A phenylalanine on an exposed β-strand, with other aromatic rings beside it, marks the site on the target, a CSD domain-containing protein from Lentilactobacillus. The binder is an antibody Fv. All structures and binding effects here are computed estimates, not measurements.

Target sequence: MLYGTIKTYNAKNGFGFIDQDEGDTLFFFKNAFHEEDYRRIQPGAKVSFVVVEGQKGPQAAKGQIVDD

Starting design: VH: QVQLVQSGAEVKKPGSSVKVSCKASGYGFSDLLISWVRQAPGQGLEYLGYIIVIVSFANYNEKFKGRVTITADKSTSTAYMELSSLRSEDTAVYYCARRHIFVPEGKNSLVWGQGTMVTVSS VL: DVVMTQSPLSLPVTLGQPASISCRSSQSLQSSNGFISLNWFQQRPGQSPRRLIYKGSNRASGVPDRFSGSGSGTDFTLKISRVEAEDVGVYYCMQSAQDIATFGQGTKLEIK

A model of the two together, with the target as the first chain:
């Protein structure tokens, strides 16, 4: 399980970038998260996720908003 | 490796528009974020905006809002920057630069085009 | 907008001596998890820029180890431990913390 912070999120177009706690900035599609969480994806939100092999390379999946 | 080749120098009159092209060689064009940066003679670098090709999303520096349009054509692997209502202060070298959005930054080299001189003279 | 301010704007240096360039941002470039969105670029005369440093202190591929970046929050420094003739050019800091990046004014490094 990897952790990061939402750097940017474009809710209209359904994509954003995650600043990983350990690693580089990672592009994500909103479908990496469950639909119930879409409105909670915003800059500064802490998230957990995994990286899976996607058609275009590694992608974030199984995203969760990490509550304090 | 993706290389960027830009269109040639242009001389334009005030009030006209210019469209600079940035052709990516190789494959993987859809995975690029392409930025546009300009440099007036003897001056520093100024960021214009970017396009994320896979989602066809462009965003712009507020200074150029309404005058700059950034697009991409996946069929020709070419990005474009169009600047309208040209003024003499728009005289500059215009660069495209790219990063790969699915590759970690440590492995992701930032590649710049060779630059395109745009001269706006009356 | 995040304003990036470089100092000095002109830097004459003797070959083999150290050089130091300062960059200050109008807002913090450091995230709560310590991620630093600060880059350094070098532009040699007549060439396109190239990235030297990303994430505040990481050297880009192919950049000699005489280049180092440091700093946090709003204050950042690029150092060249021993200036060589090929280091002549203009150096820019750039923030990538916001959606639209901004550059410092540039520091022109010259051999005196």
């Amino acid at each position: 399980m990897l952790y990061g912070t939402i750097k940017t999120y474009n809710a209209k177009n359904g994509f954003g970038f995650i600043d990983q706690d350990e690693g580089d900035t990672l592009f994500f599609f909103k479908n990496a998260f469950h639909e119930e969480d879409y409105r909670r994806i915003q800059p500064g939100a802490k998230v957990s996720f995994v990286v899976v092999e996607g058609q275009k390379g590694p992608q974030a999946a199984k995203g969760q908003i990490v509550d304090d | 490796q993706v290389q960027l080749v830009q269109s040639g120098a242009e001389v334009k009159k005030p009030g006209s528009s210019v469209k600079v092209s940035c052709k990516a060689s190789g494959y993987g064009f859809s995975d690029l974020l392409i930025s546009w940066v300009r440099q007036a003679p003897g001056q520093g670098l100024e960021y214009l905006g970017y396009i994320i090709v896979i989602v066809s999303f462009a965003n712009y520096n507020e200074k150029f809002k309404g005058r700059v349009t950034i697009t991409a054509d996946k069929s020709t692997s070419t990005a474009y920057m169009e600047l309208s209502s040209l003024r003499s202060e728009d005289t500059a070298v215009y660069y495209c630069a790219r990063r790969h959005i699915f590759v970690p930054e440590g492995k992701n080299s930032l590649v710049w085009g060779q630059g395109t001189m745009v001269t706006v003279s009356s | 907008d995040v304003v990036m301010t470089q100092s000095p704007l002109s830097l004459p240096v003797t070959l083999g001596q150290p050089a130091s360039i300062s960059c200050r941002s109008s807002q913090s470039l450091q995230s709560s998890n310590g991620f630093i969105s600060l880059n350094w670029f070098q532009q040699r005369p007549g060439q396109s820029p190239r990235r030297l440093i990303y994430k505040g202190s990481n050297r880009a591929s192919g950049v000699p180890d005489r280049f180092s970046g440091s700093g946090s929050g709003t204050d950042f420094t690029l150092k060249i431990s021993r200036v060589e003739a090929e280091d002549v050019g203009v150096y820019y800091c750039m923030q990538s913390a916001q959606d639209i990046a901004t550059f410092g004014q540039g520091t022109k490094l010259e051999i005196k």

Binder residues are marked HC (heavy chain) or LC (light chain), and unmarked residues belong to the target. Numbering is sequential along each chain and follows no antibody scheme.

## Trial 1

The HC D31L, LC N33L variant is predicted to bind less avidly than the starting design. HC Asp31 lies against Lys56, and LC Asn33 hydrogen-bonds to Asp21. Leucine may suit these charged neighbors poorly, but the variant has no reliable pose to confirm this.

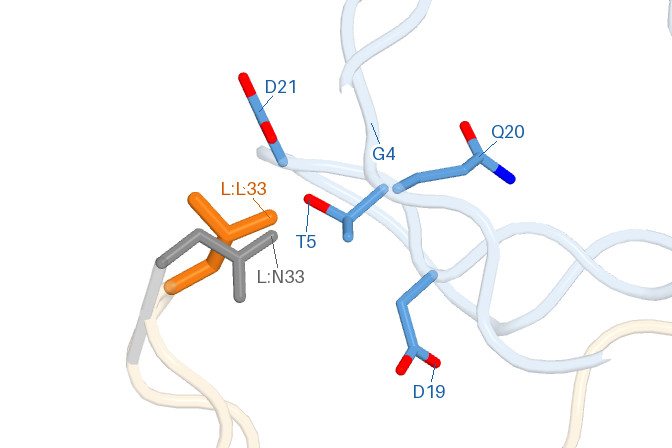
LC N33L near Thr5, Asp19 and Asp21, with the old side chain gray, the new one orange and target residues blue. Each close-up shows one of several predicted models, with close polar atoms joined by dashes; the description keeps to bonds found in a majority of the models.

## Trial 2

For HC F57M with LC F35Y, the prediction is a setback. The original rings rest on Asn10 and Phe15 (HC Phe57) and on Asp19 (LC Phe35). The variant's placement is uncertain, and neither replacement can be blamed alone.

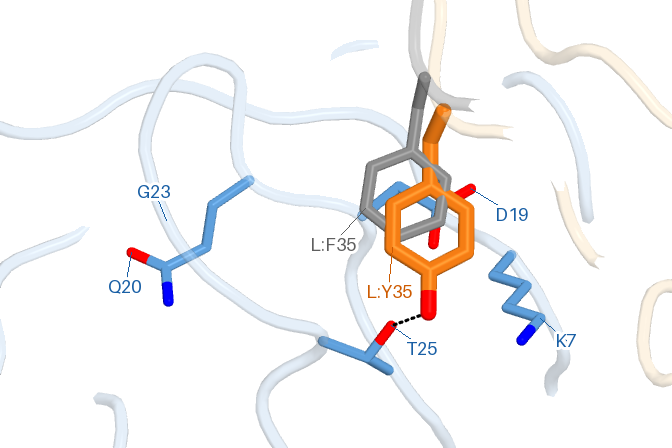
LC F35Y near Lys7, Asp19 and Gln20.

## Trial 3

What HC F102M does to predicted binding is improve it greatly, making this the running best. The phenylalanine contacts Phe27, Lys56 and Gln59, whereas methionine contacts Phe27 and Pro58. LC Asn33 also gains contact with Thr5. A flexible hydrophobic chain probably fits this surface better than a rigid ring.

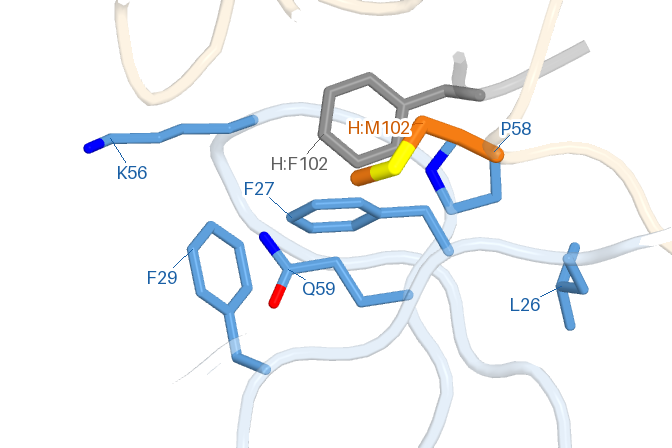
HC F102M near Phe27, Lys56, Pro58 and Gln59.

## Trial 4

The HC D31Q, HC P104R variant is expected to bind more avidly than the running best and is carried forward. HC Gln31 grazes Lys56 and Pro58, as the aspartate does, and also Gly57. HC Arg104 trades proline's Val51 contact for Leu2 and Leu26.

Elsewhere, HC Arg99 gains an Asp24 contact and a hydrogen bond to Thr25, LC Phe35 reaches Gln20, and LC Lys55 stops resting on Gly23. The benefit may be partly indirect.

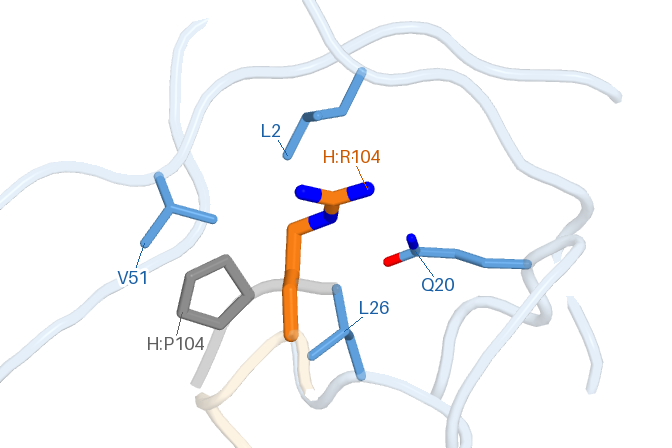
HC P104R near Leu2, Leu26 and Val51.

## Trial 5

For HC I52W, the prediction is a large setback. The isoleucine nestles among Phe15, Phe17 and Phe27, while the tryptophan variant cannot be placed reliably. Its indole is probably too bulky for this space.

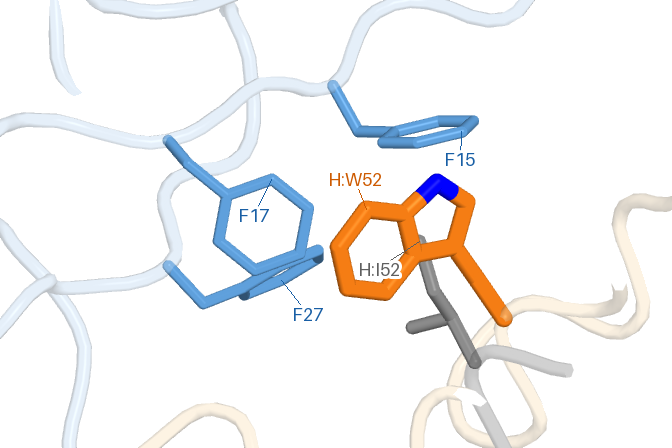
HC I52W near Phe15, Phe17 and Phe27.

## Trial 6

Together, HC F57Y, HC V103L and LC N33A improve predicted binding, and all are kept. Each position retains its partner: HC Tyr57 lies on Phe15, HC Leu103 brushes Leu26, and LC Ala33 meets Thr5. These contacts do not explain the gain, though a new hydrogen bond from HC Gln31 to the Pro58 backbone may contribute.

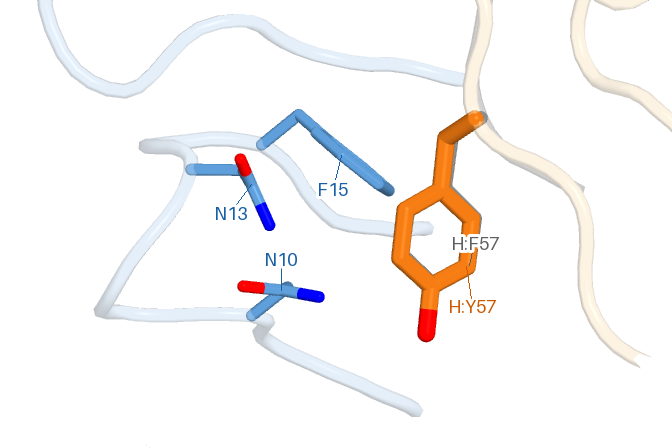
HC F57Y near Asn10, Asn13 and Phe15.

## Trial 7

The HC I54E, HC V55F, HC I101T variant is predicted to bind far less avidly than the running best. Between them, the original residues cover Phe15, Phe17, Phe27, Phe29 and Lys56, and HC Ile101 pairs with Phe27 backbone to backbone. No dependable pose emerges. Added charge, bulk or polarity could each disturb this largely hydrophobic patch.

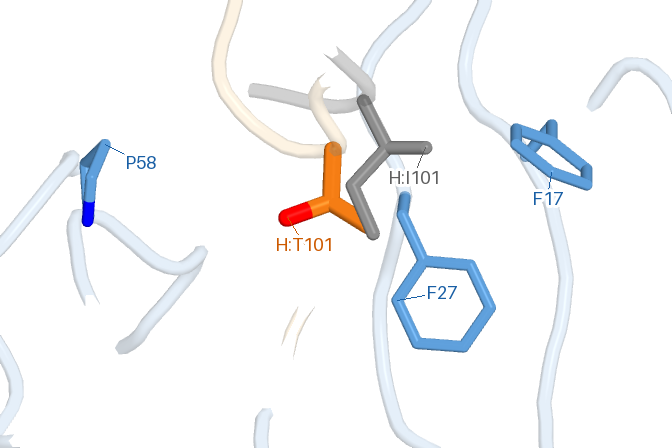
HC I101T near Phe17, Phe27 and Pro58.

## Trial 8

HC M102Y with LC F35H amounts to a predicted setback. Tyrosine keeps the methionine's current contacts with Phe27, Pro58 and Gln59 but loses Leu26, Val51 and Ala60. LC His35 stays on Asp19 and Gln20 and turns an Asp21 contact into a hydrogen bond, while LC Tyr54 loses its bond to the Gly23 backbone. The result is consistent with a ring fitting poorly at HC 102, although that replacement is not isolated.

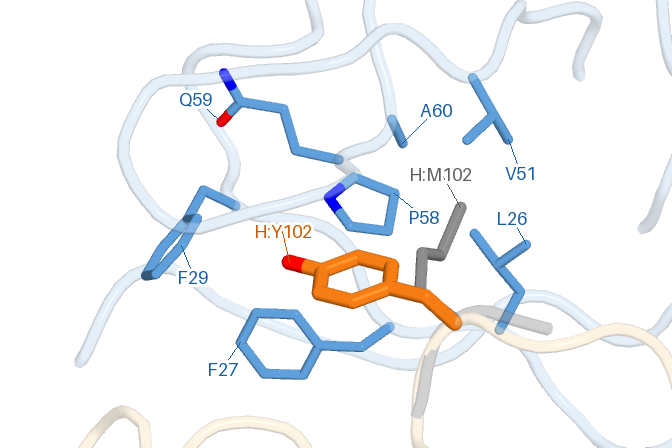
HC M102Y near Leu26, Phe27, Val51 and Ala60.

## Trial 9

The modelled effect of HC R104P, LC Y54L and LC S96D is to improve binding, and this variant becomes the running best. HC Arg104 by now has no stable contact, whereas the restored proline sits against Leu2 and Leu26. The framework residue LC Leu54 gives up tyrosine's hydrogen bond to Gly23 but touches both Gly23 and Asp24. LC Asp96 preserves a backbone hydrogen bond to Lys7.

HC Leu33 also gains contact with Phe17, and the HC Leu103 backbone bonds to Gln20. Proline may steady CDR-H3, though its share of the gain is unknown.

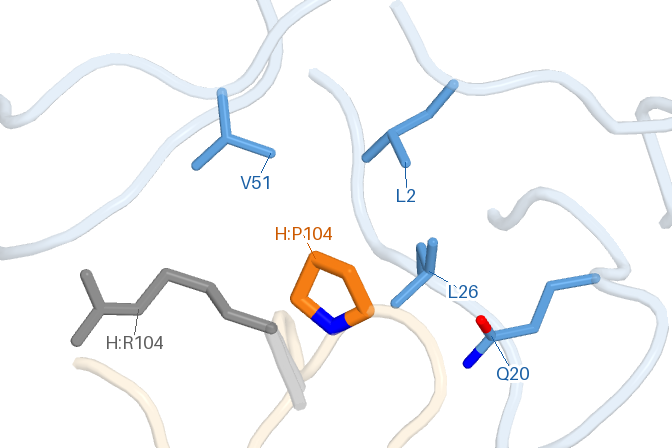
HC R104P near Leu2, Gln20 and Leu26, with the old binder laid onto the new pose.

## Trial 10

The HC V55I, HC P104R, HC S109I variant is expected to bind less avidly than the running best. HC Ile55 retains Phe15, Phe27 and Phe29, while HC Ile109 loses serine's faint contact with Asp24. HC Arg104 keeps Leu2 and Leu26 and hydrogen-bonds to Gln20, but the HC Leu103 backbone bond to Gln20 disappears. Arginine also features in the gain of trial 4, so its effect may depend on context.

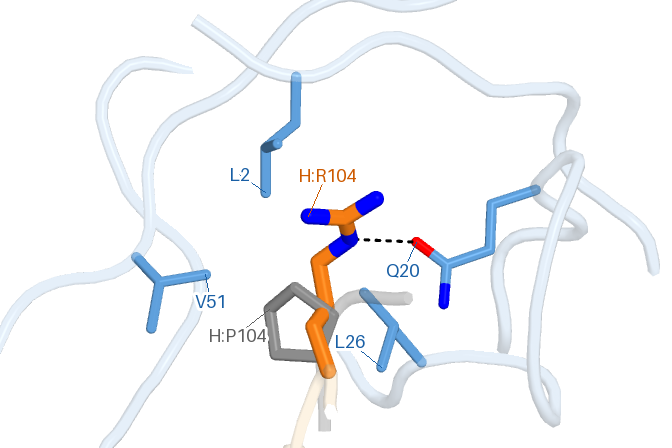
HC P104R near Leu2, Gln20 and Leu26.

## Trial 11

For HC V55I, HC Y57F and HC R99K, the prediction is a large setback. The first two keep their aromatic partners. Lysine stays on Asp24 and forms a salt bridge there, but lacks arginine's hydrogen bonds to the Thr25 side chain and backbone. HC Met102 gains contact with Phe27, and HC Leu103 loses its Gln20 bond. The missing hydrogen bonds are a plausible cause.

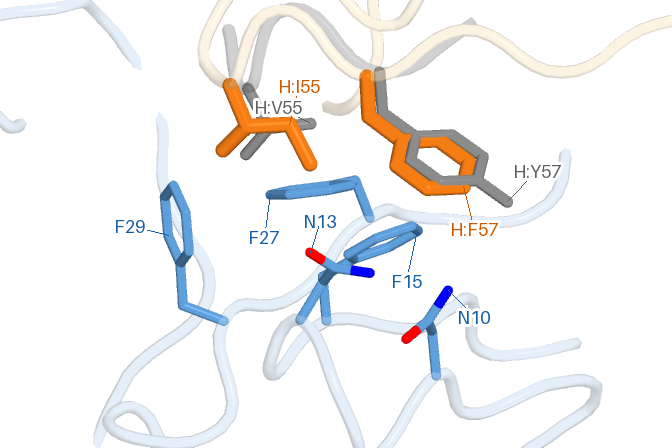
HC V55I and HC Y57F near Phe15, Phe27 and Phe29.

## Trial 12

What HC I52D, HC L103V and LC K55I do to predicted binding is reduce it sharply, leaving no trustworthy pose. Aspartate would put a charge among Phe15, Phe17 and Phe27. Isoleucine cannot reproduce the salt bridge from LC Lys55 to Asp19 or its hydrogen bond to the Gln20 backbone. HC Leu103 bonds to Gln20 through its own backbone, which valine could also do.

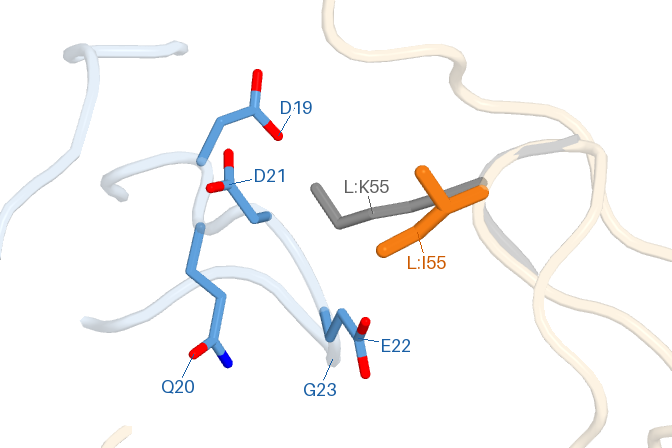
LC K55I near Asp19 and Gln20, with the variant laid onto the earlier design's pose.

## Trial 13

The HC V55D, HC R99N, LC L54N variant is predicted to bind far less avidly than the running best, and its pose is unresolved. Aspartate would face the Phe15, Phe27 and Phe29 rings that valine covers. The asparagines may fail to replace the reach of HC Arg99 to Asp24 and Thr25, or the fit of LC Leu54 against Gly23 and Asp24.

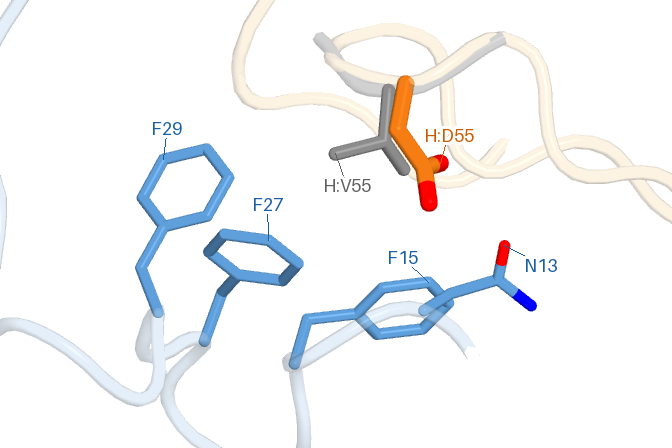
HC V55D near Phe15, Phe27 and Phe29, with the variant laid onto the earlier design's pose.

## Trial 14

HC L103V is computed to be a neutral change and is not kept. The backbone hydrogen bond to Gln20 persists, suggesting that either aliphatic side chain serves. New contacts from HC Pro104 to Val51, HC Glu105 to Leu2 and HC Asn108 to Asp24 bring no evident benefit.

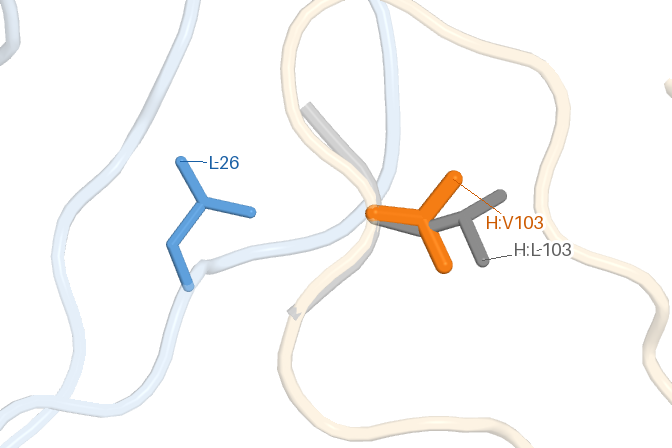
HC L103V near Leu26.

## Trial 15

HC E105R, HC S109N and LC L54Y together do essentially nothing to predicted binding, so the running best stands. HC 105 bonds to Gln20 through its backbone in both designs, which may explain why charge reversal is tolerated. HC 109 still only grazes Asp24, and LC Tyr54 exchanges the Asp24 contact for a hydrogen bond to the Gly23 backbone.

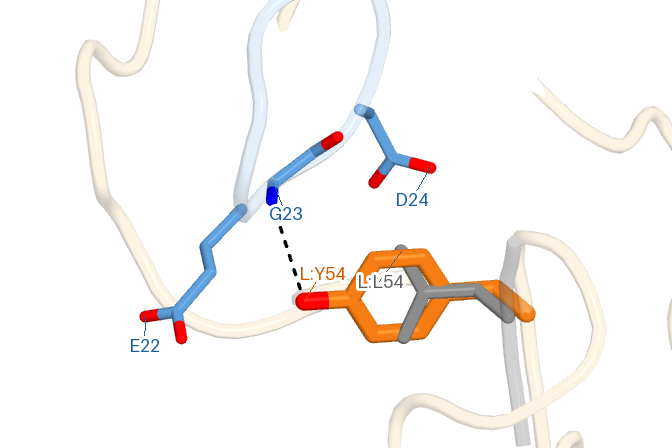
LC L54Y near Glu22, Gly23 and Asp24.

## What the predictions favor

The best design overall comes from trial 9 and is predicted to bind far better than the start. It carries HC D31Q, F57Y, F102M and V103L, with LC N33A, Y54L and S96D.

Final design: VH: QVQLVQSGAEVKKPGSSVKVSCKASGYGFSQLLISWVRQAPGQGLEYLGYIIVIVSYANYNEKFKGRVTITADKSTSTAYMELSSLRSEDTAVYYCARRHIMLPEGKNSLVWGQGTMVTVSS VL: DVVMTQSPLSLPVTLGQPASISCRSSQSLQSSAGFISLNWFQQRPGQSPRRLILKGSNRASGVPDRFSGSGSGTDFTLKISRVEAEDVGVYYCMQDAQDIATFGQGTKLEIK

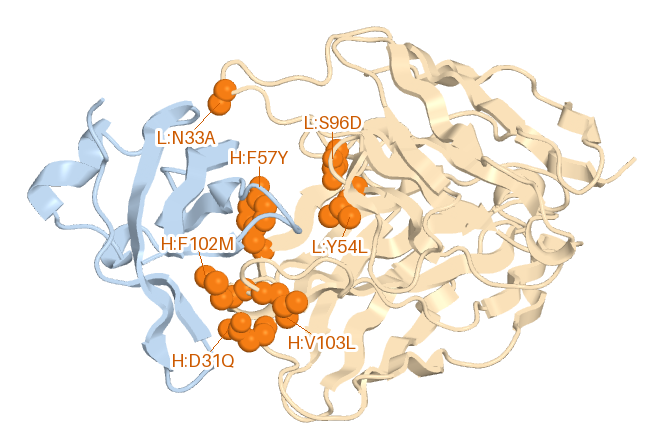
The final complex, with the target pale blue, the binder pale orange and side chains that differ from the start as orange spheres.

The predictions favor covering Phe15, Phe17, Phe27 and Phe29 with moderately sized aliphatic side chains: HC Ile52, HC Ile54, HC Val55 and HC Ile101, supported by an aromatic ring at HC 57. The clearest single gain is flexible methionine at HC 102, which in the final design reaches Leu26, Val51, Pro58 and Ala60.

Around this core, the favored design supplies polar partners: HC Arg99 for Thr25, LC Lys55 for Asp19, HC Gln31 for the backbone of Lys56 and Pro58, and the CDR-H3 backbone for Gln20. These preferences are less certain because they rest on combined replacements. HC 103, HC 105 and HC 109 appear more tolerant of side-chain change.

The predictions argue against great bulk at HC 52 and rings at HC 102 and, more tentatively, against acidic residues facing the aromatic patch or replacements that sacrifice the hydrogen bonds to Thr25 and Gln20.